Biochemist: The target is a PRD domain-containing protein from Clostridium, possibly just one domain of it: MNLKERIKILKDANQIDNSVEVSLLNIINMFWDNFNIKLTEKNGSMLITHLAVALERIKQGKCKTGIDEDIYKEIQQNEFYGKSVNALSKIADICNIDIPYNEQTFIIMHLCTLFQNNLWESD

The starting binder is an antibody Fv, with each chain numbered sequentially: VH: DVKLQESGGGLVQPGGSLKLSCAASGFTYDDSFDSWVRQTPEKRLEWVAYISPIFGSTYYPDTVKGRFTISRDNAKNTLYLQMNSLKEDTAMYYCARRVFYDGELLPMDVWGAGTTVTVSS VL: DIQMTQSPSSLSASLGGKVTITCKASQDVGIWLAWYQHKPGKGPRLLIHYTDDLAPGIPSRFSGSGSGRDYSFSISNLEPEDIATYYCLQRKTSSTFGGGTKLEIK

Folding the sequences together gives this model.
Amino acid sequence: MNLKERIKILKDANQIDNSVEVSLLNIINMFWDNFNIKLTEKNGSMLITHLAVALERIKQGKCKTGIDEDIYKEIQQNEFYGKSVNALSKIADICNIDIPYNEQTFIIMHLCTLFQNNLWESD
Amino acid sequence: DVKLQESGGGLVQPGGSLKLSCAASGFTYDDSFDSWVRQTPEKRLEWVAYISPIFGSTYYPDTVKGRFTISRDNAKNTLYLQMNSLKEDTAMYYCARRVFYDGELLPMDVWGAGTTVTVSS
Amino acid sequence: DIQMTQSPSSLSASLGGKVTITCKASQDVGIWLAWYQHKPGKGPRLLIHYTDDLAPGIPSRFSGSGSGRDYSFSISNLEPEDIATYYCLQRKTSSTFGGGTKLEIK
Repeated sequence: MNLKERIKILKDANQIDNSVEVSLLNIINMFWDNFNIKLTEKNGSMLITHLAVALERIKQGKCKTGIDEDIYKEIQQNEFYGKSVNALSKIADICNIDIPYNEQTFIIMHLCTLFQNNLWESD
Repeated sequence: DVKLQESGGGLVQPGGSLKLSCAASGFTYDDSFDSWVRQTPEKRLEWVAYISPIFGSTYYPDTVKGRFTISRDNAKNTLYLQMNSLKEDTAMYYCARRVFYDGELLPMDVWGAGTTVTVSS
Repeated sequence: DIQMTQSPSSLSASLGGKVTITCKASQDVGIWLAWYQHKPGKGPRLLIHYTDDLAPGIPSRFSGSGSGRDYSFSISNLEPEDIATYYCLQRKTSSTFGGGTKLEIK
């Protein structure tokens, strides 16, 4: 299974709508264009699945509580935090939405994980 | 299905050392938040160690800081607790993991069955 | 550290009845409160997270409520399998358990 198939499965199961589907496809392209990262099922399935669920919650006004305060302070000290904040800004632009702070915390955690793992794999 | 299994408990003399293991299946440790929690003979539950997936940072309460070390081996999918200078540490020791459900990070939802450590002369 | 004072330490109730257990935090813990069930020979079982959200697979006869520093947990329609020790847990900062409540069915 690849990421486009994953997104189609979520769409066909009515877990996301057309606008979220389009946003996720544009986000995949953004990682290639802006970060030189090809998102695949292996490196991107967790991020894409989380984004799908989070974007639907945001659209429905059903935002969840964010990540634990202690954990987020640790994330803010990660060497990839700045890069993740930049990527989040581009995701928000693609989706044409304001992402609530609590949702940002989980998205940034997944972004830091992506960038850290990509560093190791690209070696 | 996620499963945790502790091992390495036993009887140890005061001042001694013991290393606990927690084998995990169904996931990798490099994307999980793992803890050791103990139940004392008085039936209190106490957090004793926590390891972050992002940096491998470790955290301990004052009661065990400097004596206990949490670590993990991602290749073996195994979490460890090295316990040194044992004293009032008799307890059932559990490993625990936080999992994602419906896009949220639950509190410690996956637990092992525990391994007993007895500190006795 | 945030201290959790759990009451009562033990309690006895009849089958089909209802019990309520409370936890008081030394500081505001907001939504960051969970409840666990613990039976001998097994690891603790998550019942409730975010103060009042049932964990996956937990029946609706378990419930939670509260805010700020004051939290409650109830079991209705008590069944024999509910014999256990119950713990609250705050996760606003670090992790701190309440002292536990041993439930017996008479």

Where does it sit?

Structural biologist: On a mostly helical surface that includes the target's Ile71, Phe106 and Met109, and on the adjoining loop from Lys64 to Asp68. All structures and binding effects here are computed, not measured.

Biochemist: Would you keep or drop light-chain Trp32 to Arg?

Structural biologist: Keep it; predicted binding improves. In CDR-L1, the tryptophan lies against the target's Thr65, Ile67 and Asp68. Arginine instead hydrogen-bonds to the backbone of Gly66 and Ile67, and light-chain Arg91 gains a salt bridge to the target's Asp70. This exposed loop seems to suit a flexible hydrogen-bond donor. The mutant becomes the baseline.

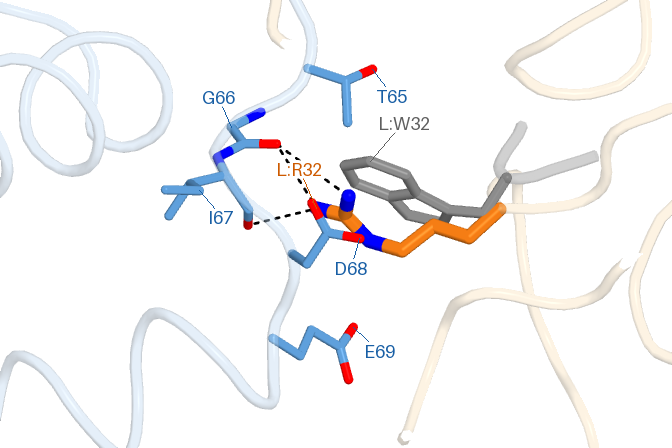
Light-chain Trp32 to Arg beside target residues Thr65 to Glu69, with the old side chain gray, the new one orange and the target blue. These views use one predicted model apiece and draw its polar contacts as dashes; the discussion ignores those that don't recur across predictions.

Biochemist: Is heavy-chain Leu105 to Val positive, negative or null for affinity?

Structural biologist: Strongly negative, most likely. This CDR-H3 leucine rests against the target's Ile67 and Phe106, and with valine the complex cannot be modelled reliably. Branching so near the backbone may disturb the loop's shape. Leucine stays.

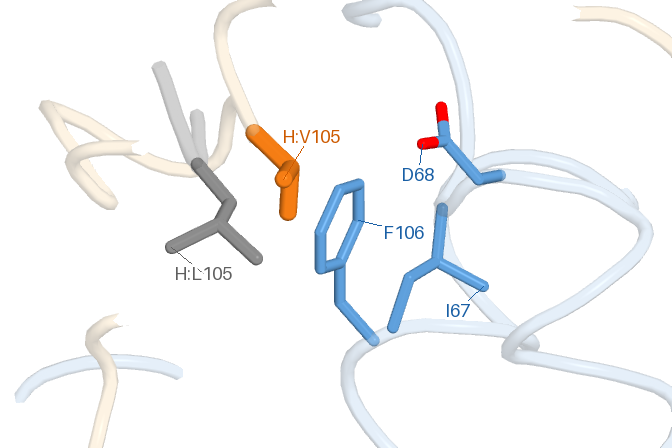
Heavy-chain Leu105 to Val with the target's Ile67, Asp68 and Phe106.

Biochemist: If we introduce heavy-chain Ile54 to Leu and Arg98 to Asn, should the binder improve?

Structural biologist: No, expect a steep decline. Ile54 in CDR-H2 touches the target's Met109 and makes a backbone hydrogen bond with Gln116, while Arg98 in CDR-H3 forms a salt bridge with Asp68. The mutant has no dependable placement. I suspect the lost charge pair, though the mutations come together, and neither is kept.

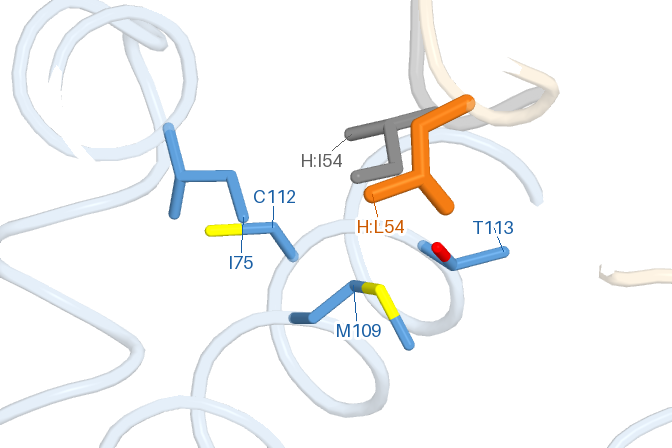
Heavy-chain Ile54 to Leu with the target's Ile75, Met109, Cys112 and Thr113.

Biochemist: How would you rate heavy-chain Phe55 to Arg with light-chain Arg91 to His and Ser95 to Arg?

Structural biologist: Beneficial, by prediction. Heavy-chain Phe55 lies along the target's Glu74, Ile75 and Asn78; arginine reaches over to Trp120 and Gln116, making a backbone hydrogen bond with the latter, as heavy-chain Pro53 now does too. In CDR-L3, His91 gives up the old arginine's salt bridges to Asp68 and Asp70 but hydrogen-bonds to Asp68. Arg95 takes over those bridges from a position where serine had no lasting contact, so the acidic patch keeps a positive partner. All three join the baseline, sharing the credit.

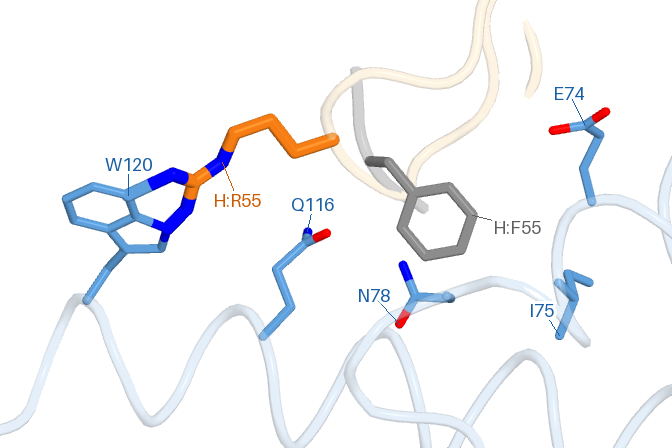
Heavy-chain Phe55 to Arg with the target's Glu74, Ile75, Asn78, Gln116 and Trp120.

Biochemist: What is your verdict on heavy-chain Pro53 to Asn with light-chain Arg95 to His?

Structural biologist: Unfavourable; predicted binding goes down. Asn53 only grazes the target's Thr113 and Gln116, and the backbone hydrogen bonds to Gln116 from heavy-chain positions 53 and 55 disappear. Histidine, shorter than arginine and mostly uncharged, loses the bridges to Asp68 and Asp70. Either loss could outweigh the new contacts made by heavy-chain Ser52 and Ile54. The baseline stands.

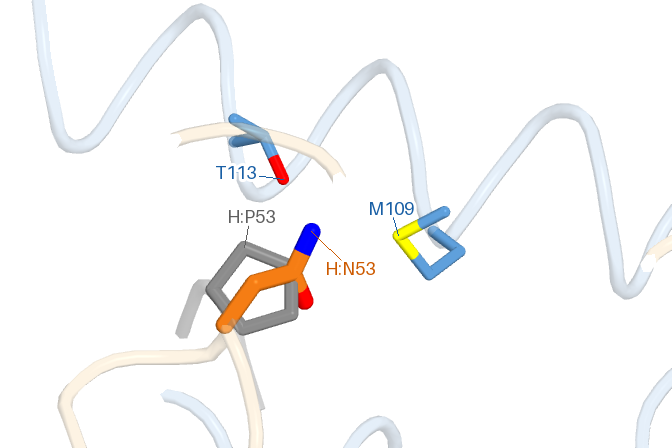
Heavy-chain Pro53 to Asn with the target's Met109 and Thr113.

Biochemist: Is heavy-chain Glu104 to Gln worth synthesizing for tighter binding?

Structural biologist: Probably not; modelled binding looks unchanged. The glutamate only brushes the target's Arg57 and Lys64, while glutamine settles against Lys64. Heavy-chain Asp102 gains a salt bridge to that lysine, but it and Gly103 lose backbone hydrogen bonds to Arg57. The exchange seems even, and we leave it aside.

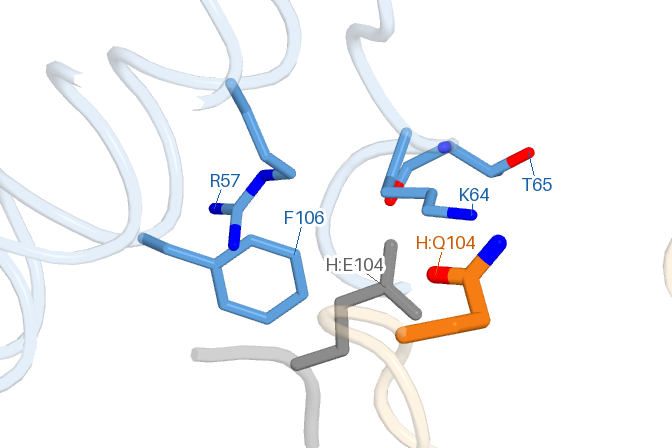
Heavy-chain Glu104 to Gln with the target's Arg57, Lys64, Thr65 and Phe106.

Biochemist: Keep or drop light-chain Ile31 to Tyr with Asp53 to Tyr?

Structural biologist: Keep them; computed binding improves. Tyr31 loses the isoleucine's contact with the target's Thr65. In CDR-L2, Tyr53 trades a salt bridge with Lys64 for packing against Lys64 and Thr65, and light-chain Arg32 adds a hydrogen bond to the Thr65 backbone. A ring along the lysine's hydrocarbon stem may be worth more than an exposed charge pair, though neither mutation is isolated. This is the new baseline.

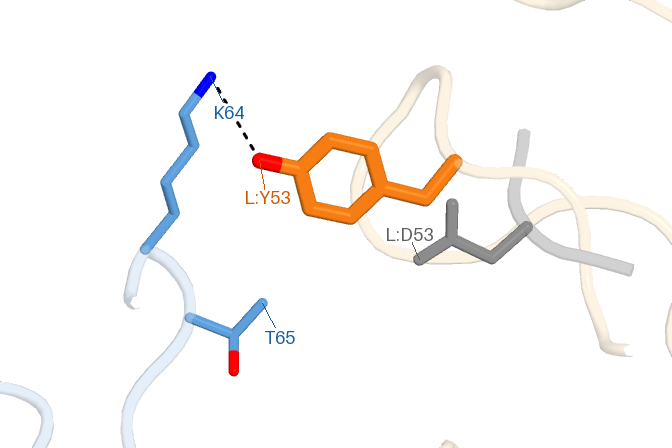
Light-chain Asp53 to Tyr with the target's Lys64 and Thr65.

Biochemist: Positive, negative or null for heavy-chain Phe100 to Gly with light-chain Tyr50 to Phe and Thr93 to Ile?

Structural biologist: Strongly negative in the prediction, which yields no trustworthy complex. Heavy-chain Phe100 nestles among the target's His50, Phe106, Met109 and His110, a space glycine cannot fill. Light-chain Tyr50 lies against Lys64 and Thr65 and hydrogen-bonds to the Lys64 backbone, and phenylalanine lacks its hydroxyl. Light-chain Thr93 only skims Asp70. The first two losses are the likelier causes, and none of the three is kept.

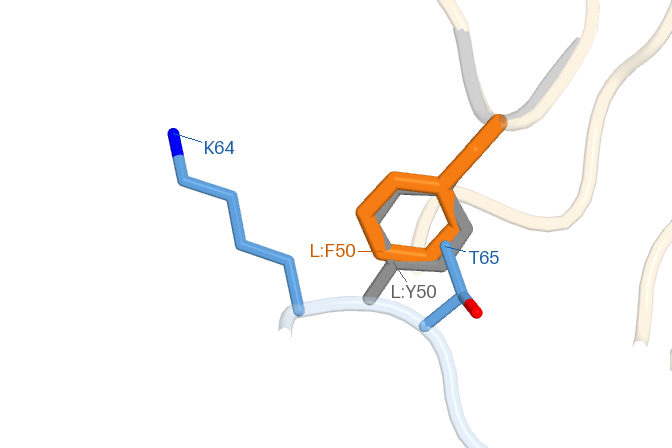
Light-chain Tyr50 to Phe, overlaid on the baseline pose, with the target's Lys64 and Thr65.

Biochemist: Should we expect improvement from heavy-chain Phe33 to His with light-chain Ser94 to Asp?

Structural biologist: No, expect no meaningful change. In CDR-H1, histidine retains the phenylalanine's contact with the target's Met109 but loses Ile71. Light-chain Asp94 preserves the backbone hydrogen bond to Asp70, while placing like charges close together. Light-chain Thr93 moves against Asp70, and Arg32 releases the Thr65 backbone. The contacts don't fully explain why this costs so little. The baseline is unchanged.

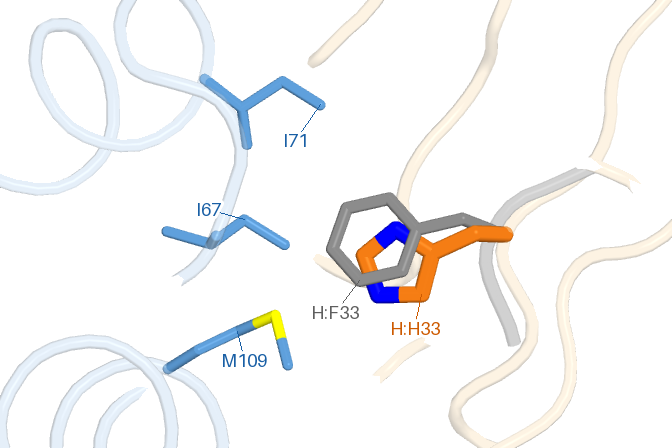
Heavy-chain Phe33 to His with the target's Ile67, Ile71 and Met109.

Biochemist: How do you rate heavy-chain Ile54 to Leu and Leu105 to Gly with light-chain Arg32 to Phe?

Structural biologist: Neutral, most likely. Leu54 keeps the target's Cys112 and swaps Ile75 for Asn78, while Gly105 all but loses Phe106. Light-chain Phe32 replaces the arginine's hydrogen bonds to the target backbone and its Glu69 salt bridge with packing along Gly66 to Asp68. New hydrogen bonds, from heavy-chain Ser57 to Glu74 and Gly103 to His50, may compensate. We keep the baseline, but the tolerated Leu54 casts more suspicion on the earlier loss of Arg98, and glycine suggests valine's problem is more than its size.

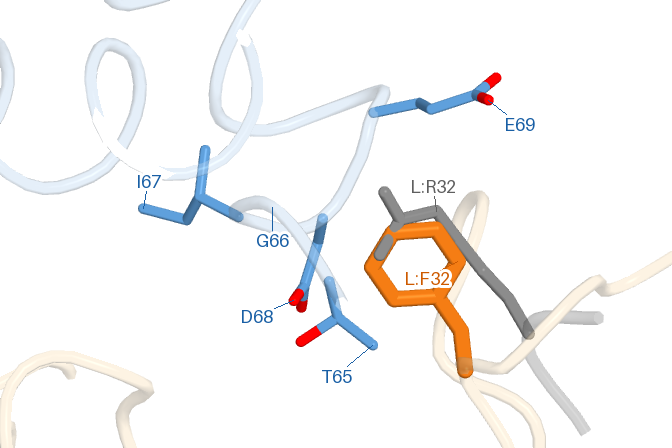
Light-chain Arg32 to Phe beside target residues Thr65 to Glu69.

Biochemist: Your verdict on heavy-chain Leu105 to Met with light-chain Ser94 to Tyr?

Structural biologist: Very unfavourable; predicted binding falls sharply. Methionine extends the leucine's contact with the target's Phe106 to Ile67 and Met109, Tyr94 retains the backbone hydrogen bond to Asp70, and heavy-chain Glu104 gains a salt bridge to Lys64. These contacts don't account for the decline. Both mutations are dropped.

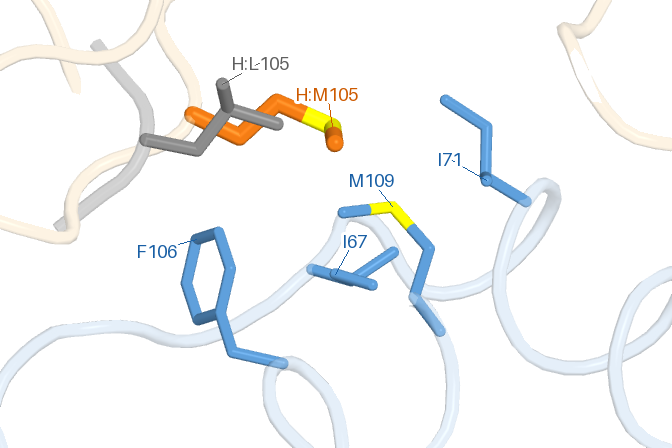
Heavy-chain Leu105 to Met with the target's Ile67, Ile71, Phe106 and Met109.

Biochemist: Is heavy-chain Asp102 to Leu and Glu104 to Gln, with light-chain Tyr53 to Asn, worth making?

Structural biologist: Yes, likely worth it; modelled binding improves. Leu102 keeps the backbone hydrogen bond to the target's Arg57 and adds a hydrophobic contact with Val53. Gln104 gives up the glutamate's Arg57 salt bridge and Thr65 hydrogen bond to lie against Arg57 and Phe106, and heavy-chain Gly103 gains a backbone hydrogen bond to His50. Light-chain Asn53 loses the tyrosine's contacts with Lys64 and Thr65, so that ring appears dispensable. Since Gln104 alone is neutral on an earlier baseline, Leu102 is a plausible contributor, but all three go forward as the baseline.

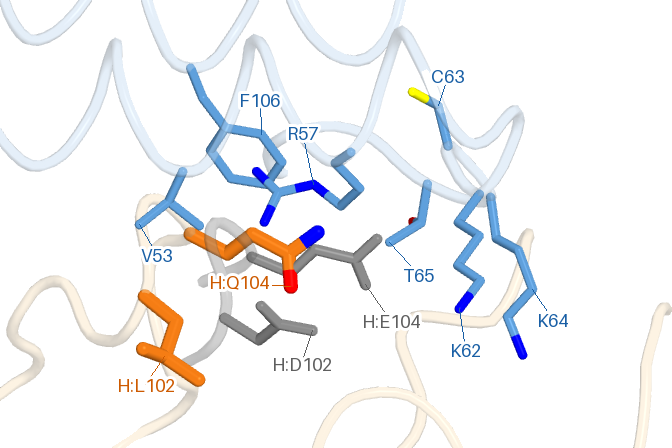
Heavy-chain Glu104 to Gln and Asp102 to Leu with target residues including Val53, Arg57, Thr65 and Phe106.

Biochemist: Would you keep or drop heavy-chain Arg98 to Phe, Gly103 to Ala and Leu105 to Gly?

Structural biologist: Drop them; predicted binding suffers badly, with no credible docked arrangement. Phenylalanine cannot replace the salt bridge to the target's Asp68, alanine may strain the backbone that bonds to His50, and glycine has no side chain to offer Ile67 and Phe106. Blame is hard to divide, but both mutants lacking Arg98 fare very poorly.

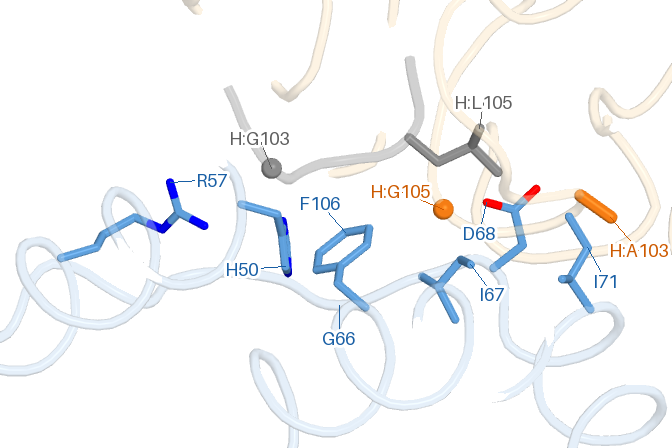
Heavy-chain Gly103 to Ala and Leu105 to Gly, overlaid on the baseline pose, with target residues including His50, Ile67 and Phe106.

Biochemist: Are heavy-chain Tyr50 to Met and Phe100 to Met together positive, negative or null?

Structural biologist: Positive, most likely. Met50 keeps the tyrosine's contact with the target's Ile71. Met100 holds on to Met109 and touches His50 in place of His110. Heavy-chain Ile54 and Tyr59 also gain contacts, with Ile75 and Ile71 respectively. Flexible hydrophobic side chains may let these surfaces fit more closely than rigid rings do. The pair enters the baseline.

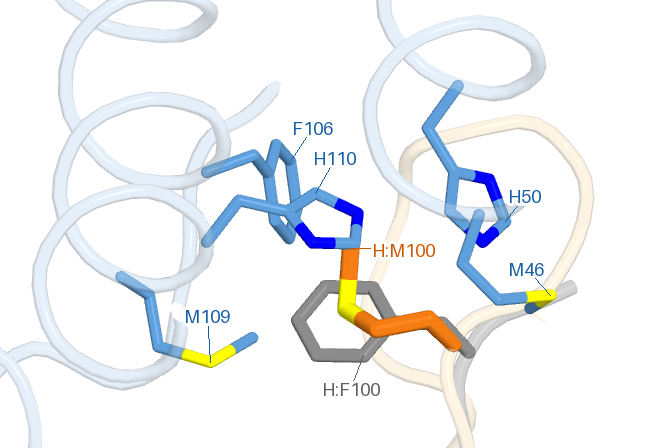
Heavy-chain Phe100 to Met with the target's Met46, His50, Phe106, Met109 and His110.

Biochemist: If we introduce heavy-chain Gly103 to Pro, should we expect improvement?

Structural biologist: No, expect a large decline. Gly103 makes a backbone hydrogen bond with the target's His50, and the proline mutant finds no convincing position on the target. Proline restricts the backbone and lacks an amide hydrogen. Together with the alanine-containing mutant, this suggests the loop needs glycine's small size or freedom, so glycine stays.

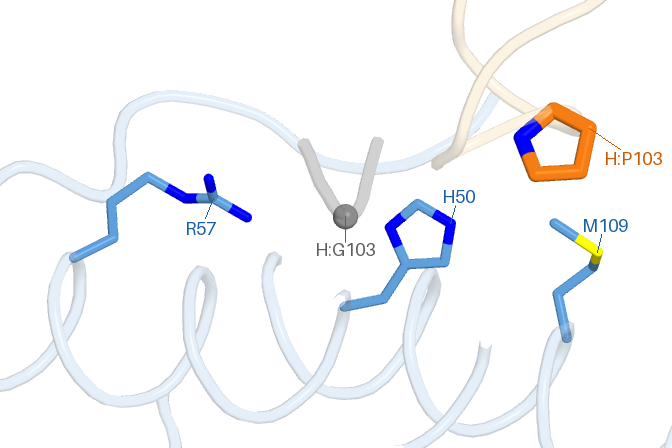
Heavy-chain Gly103 to Pro, overlaid on the baseline pose, with the target's His50, Arg57 and Met109.

Biochemist: Which design comes out best overall?

Structural biologist: The baseline carrying heavy-chain Met50, Arg55, Met100, Leu102 and Gln104, and light-chain Tyr31, Arg32, Asn53, His91 and Arg95. It is predicted to bind far better than the start, with a confidently modelled interface: VH: DVKLQESGGGLVQPGGSLKLSCAASGFTYDDSFDSWVRQTPEKRLEWVAMISPIRGSTYYPDTVKGRFTISRDNAKNTLYLQMNSLKEDTAMYYCARRVMYLGQLLPMDVWGAGTTVTVSS VL: DIQMTQSPSSLSASLGGKVTITCKASQDVGYRLAWYQHKPGKGPRLLIHYTDNLAPGIPSRFSGSGSGRDYSFSISNLEPEDIATYYCLQHKTSRTFGGGTKLEIK

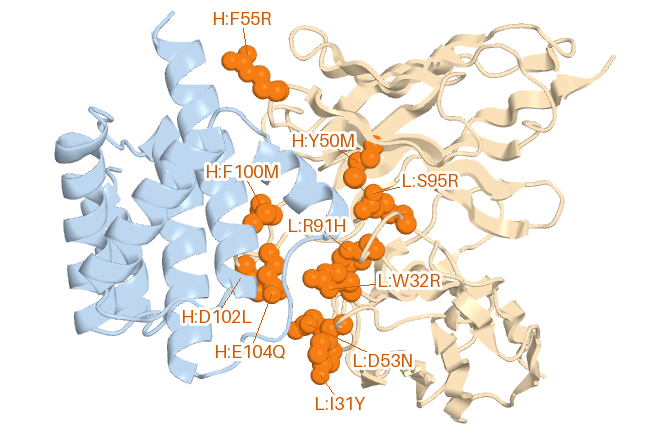
The whole final complex, with the target pale blue, the binder pale orange and side chains that differ from the start as orange spheres.

Biochemist: So what does this target want from a binder?

Structural biologist: The predictions favour positive partners for its Asp68 and Asp70, supplied by heavy-chain Arg98 and light-chain Arg95, and a hydrogen-bond donor such as light-chain Arg32 for the backbone of Gly66 and Ile67. They favour hydrophobic side chains at heavy-chain 33, 50, 54, 100, 102 and 105, covering the target's Val53, Ile67, Ile71, Ile75, Phe106 and Met109, and these need not be aromatic. Backbone hydrogen bonds complete the interface, from heavy-chain Pro53 and Arg55 to Gln116 and from Gly103 to His50.

The clearest things to avoid are proline at heavy-chain 103 and valine at 105, each predicted to be very damaging alone. Removing heavy-chain Arg98 or light-chain Arg95, or shrinking heavy-chain 100 to glycine, also looks risky, although that evidence comes only from combined mutations.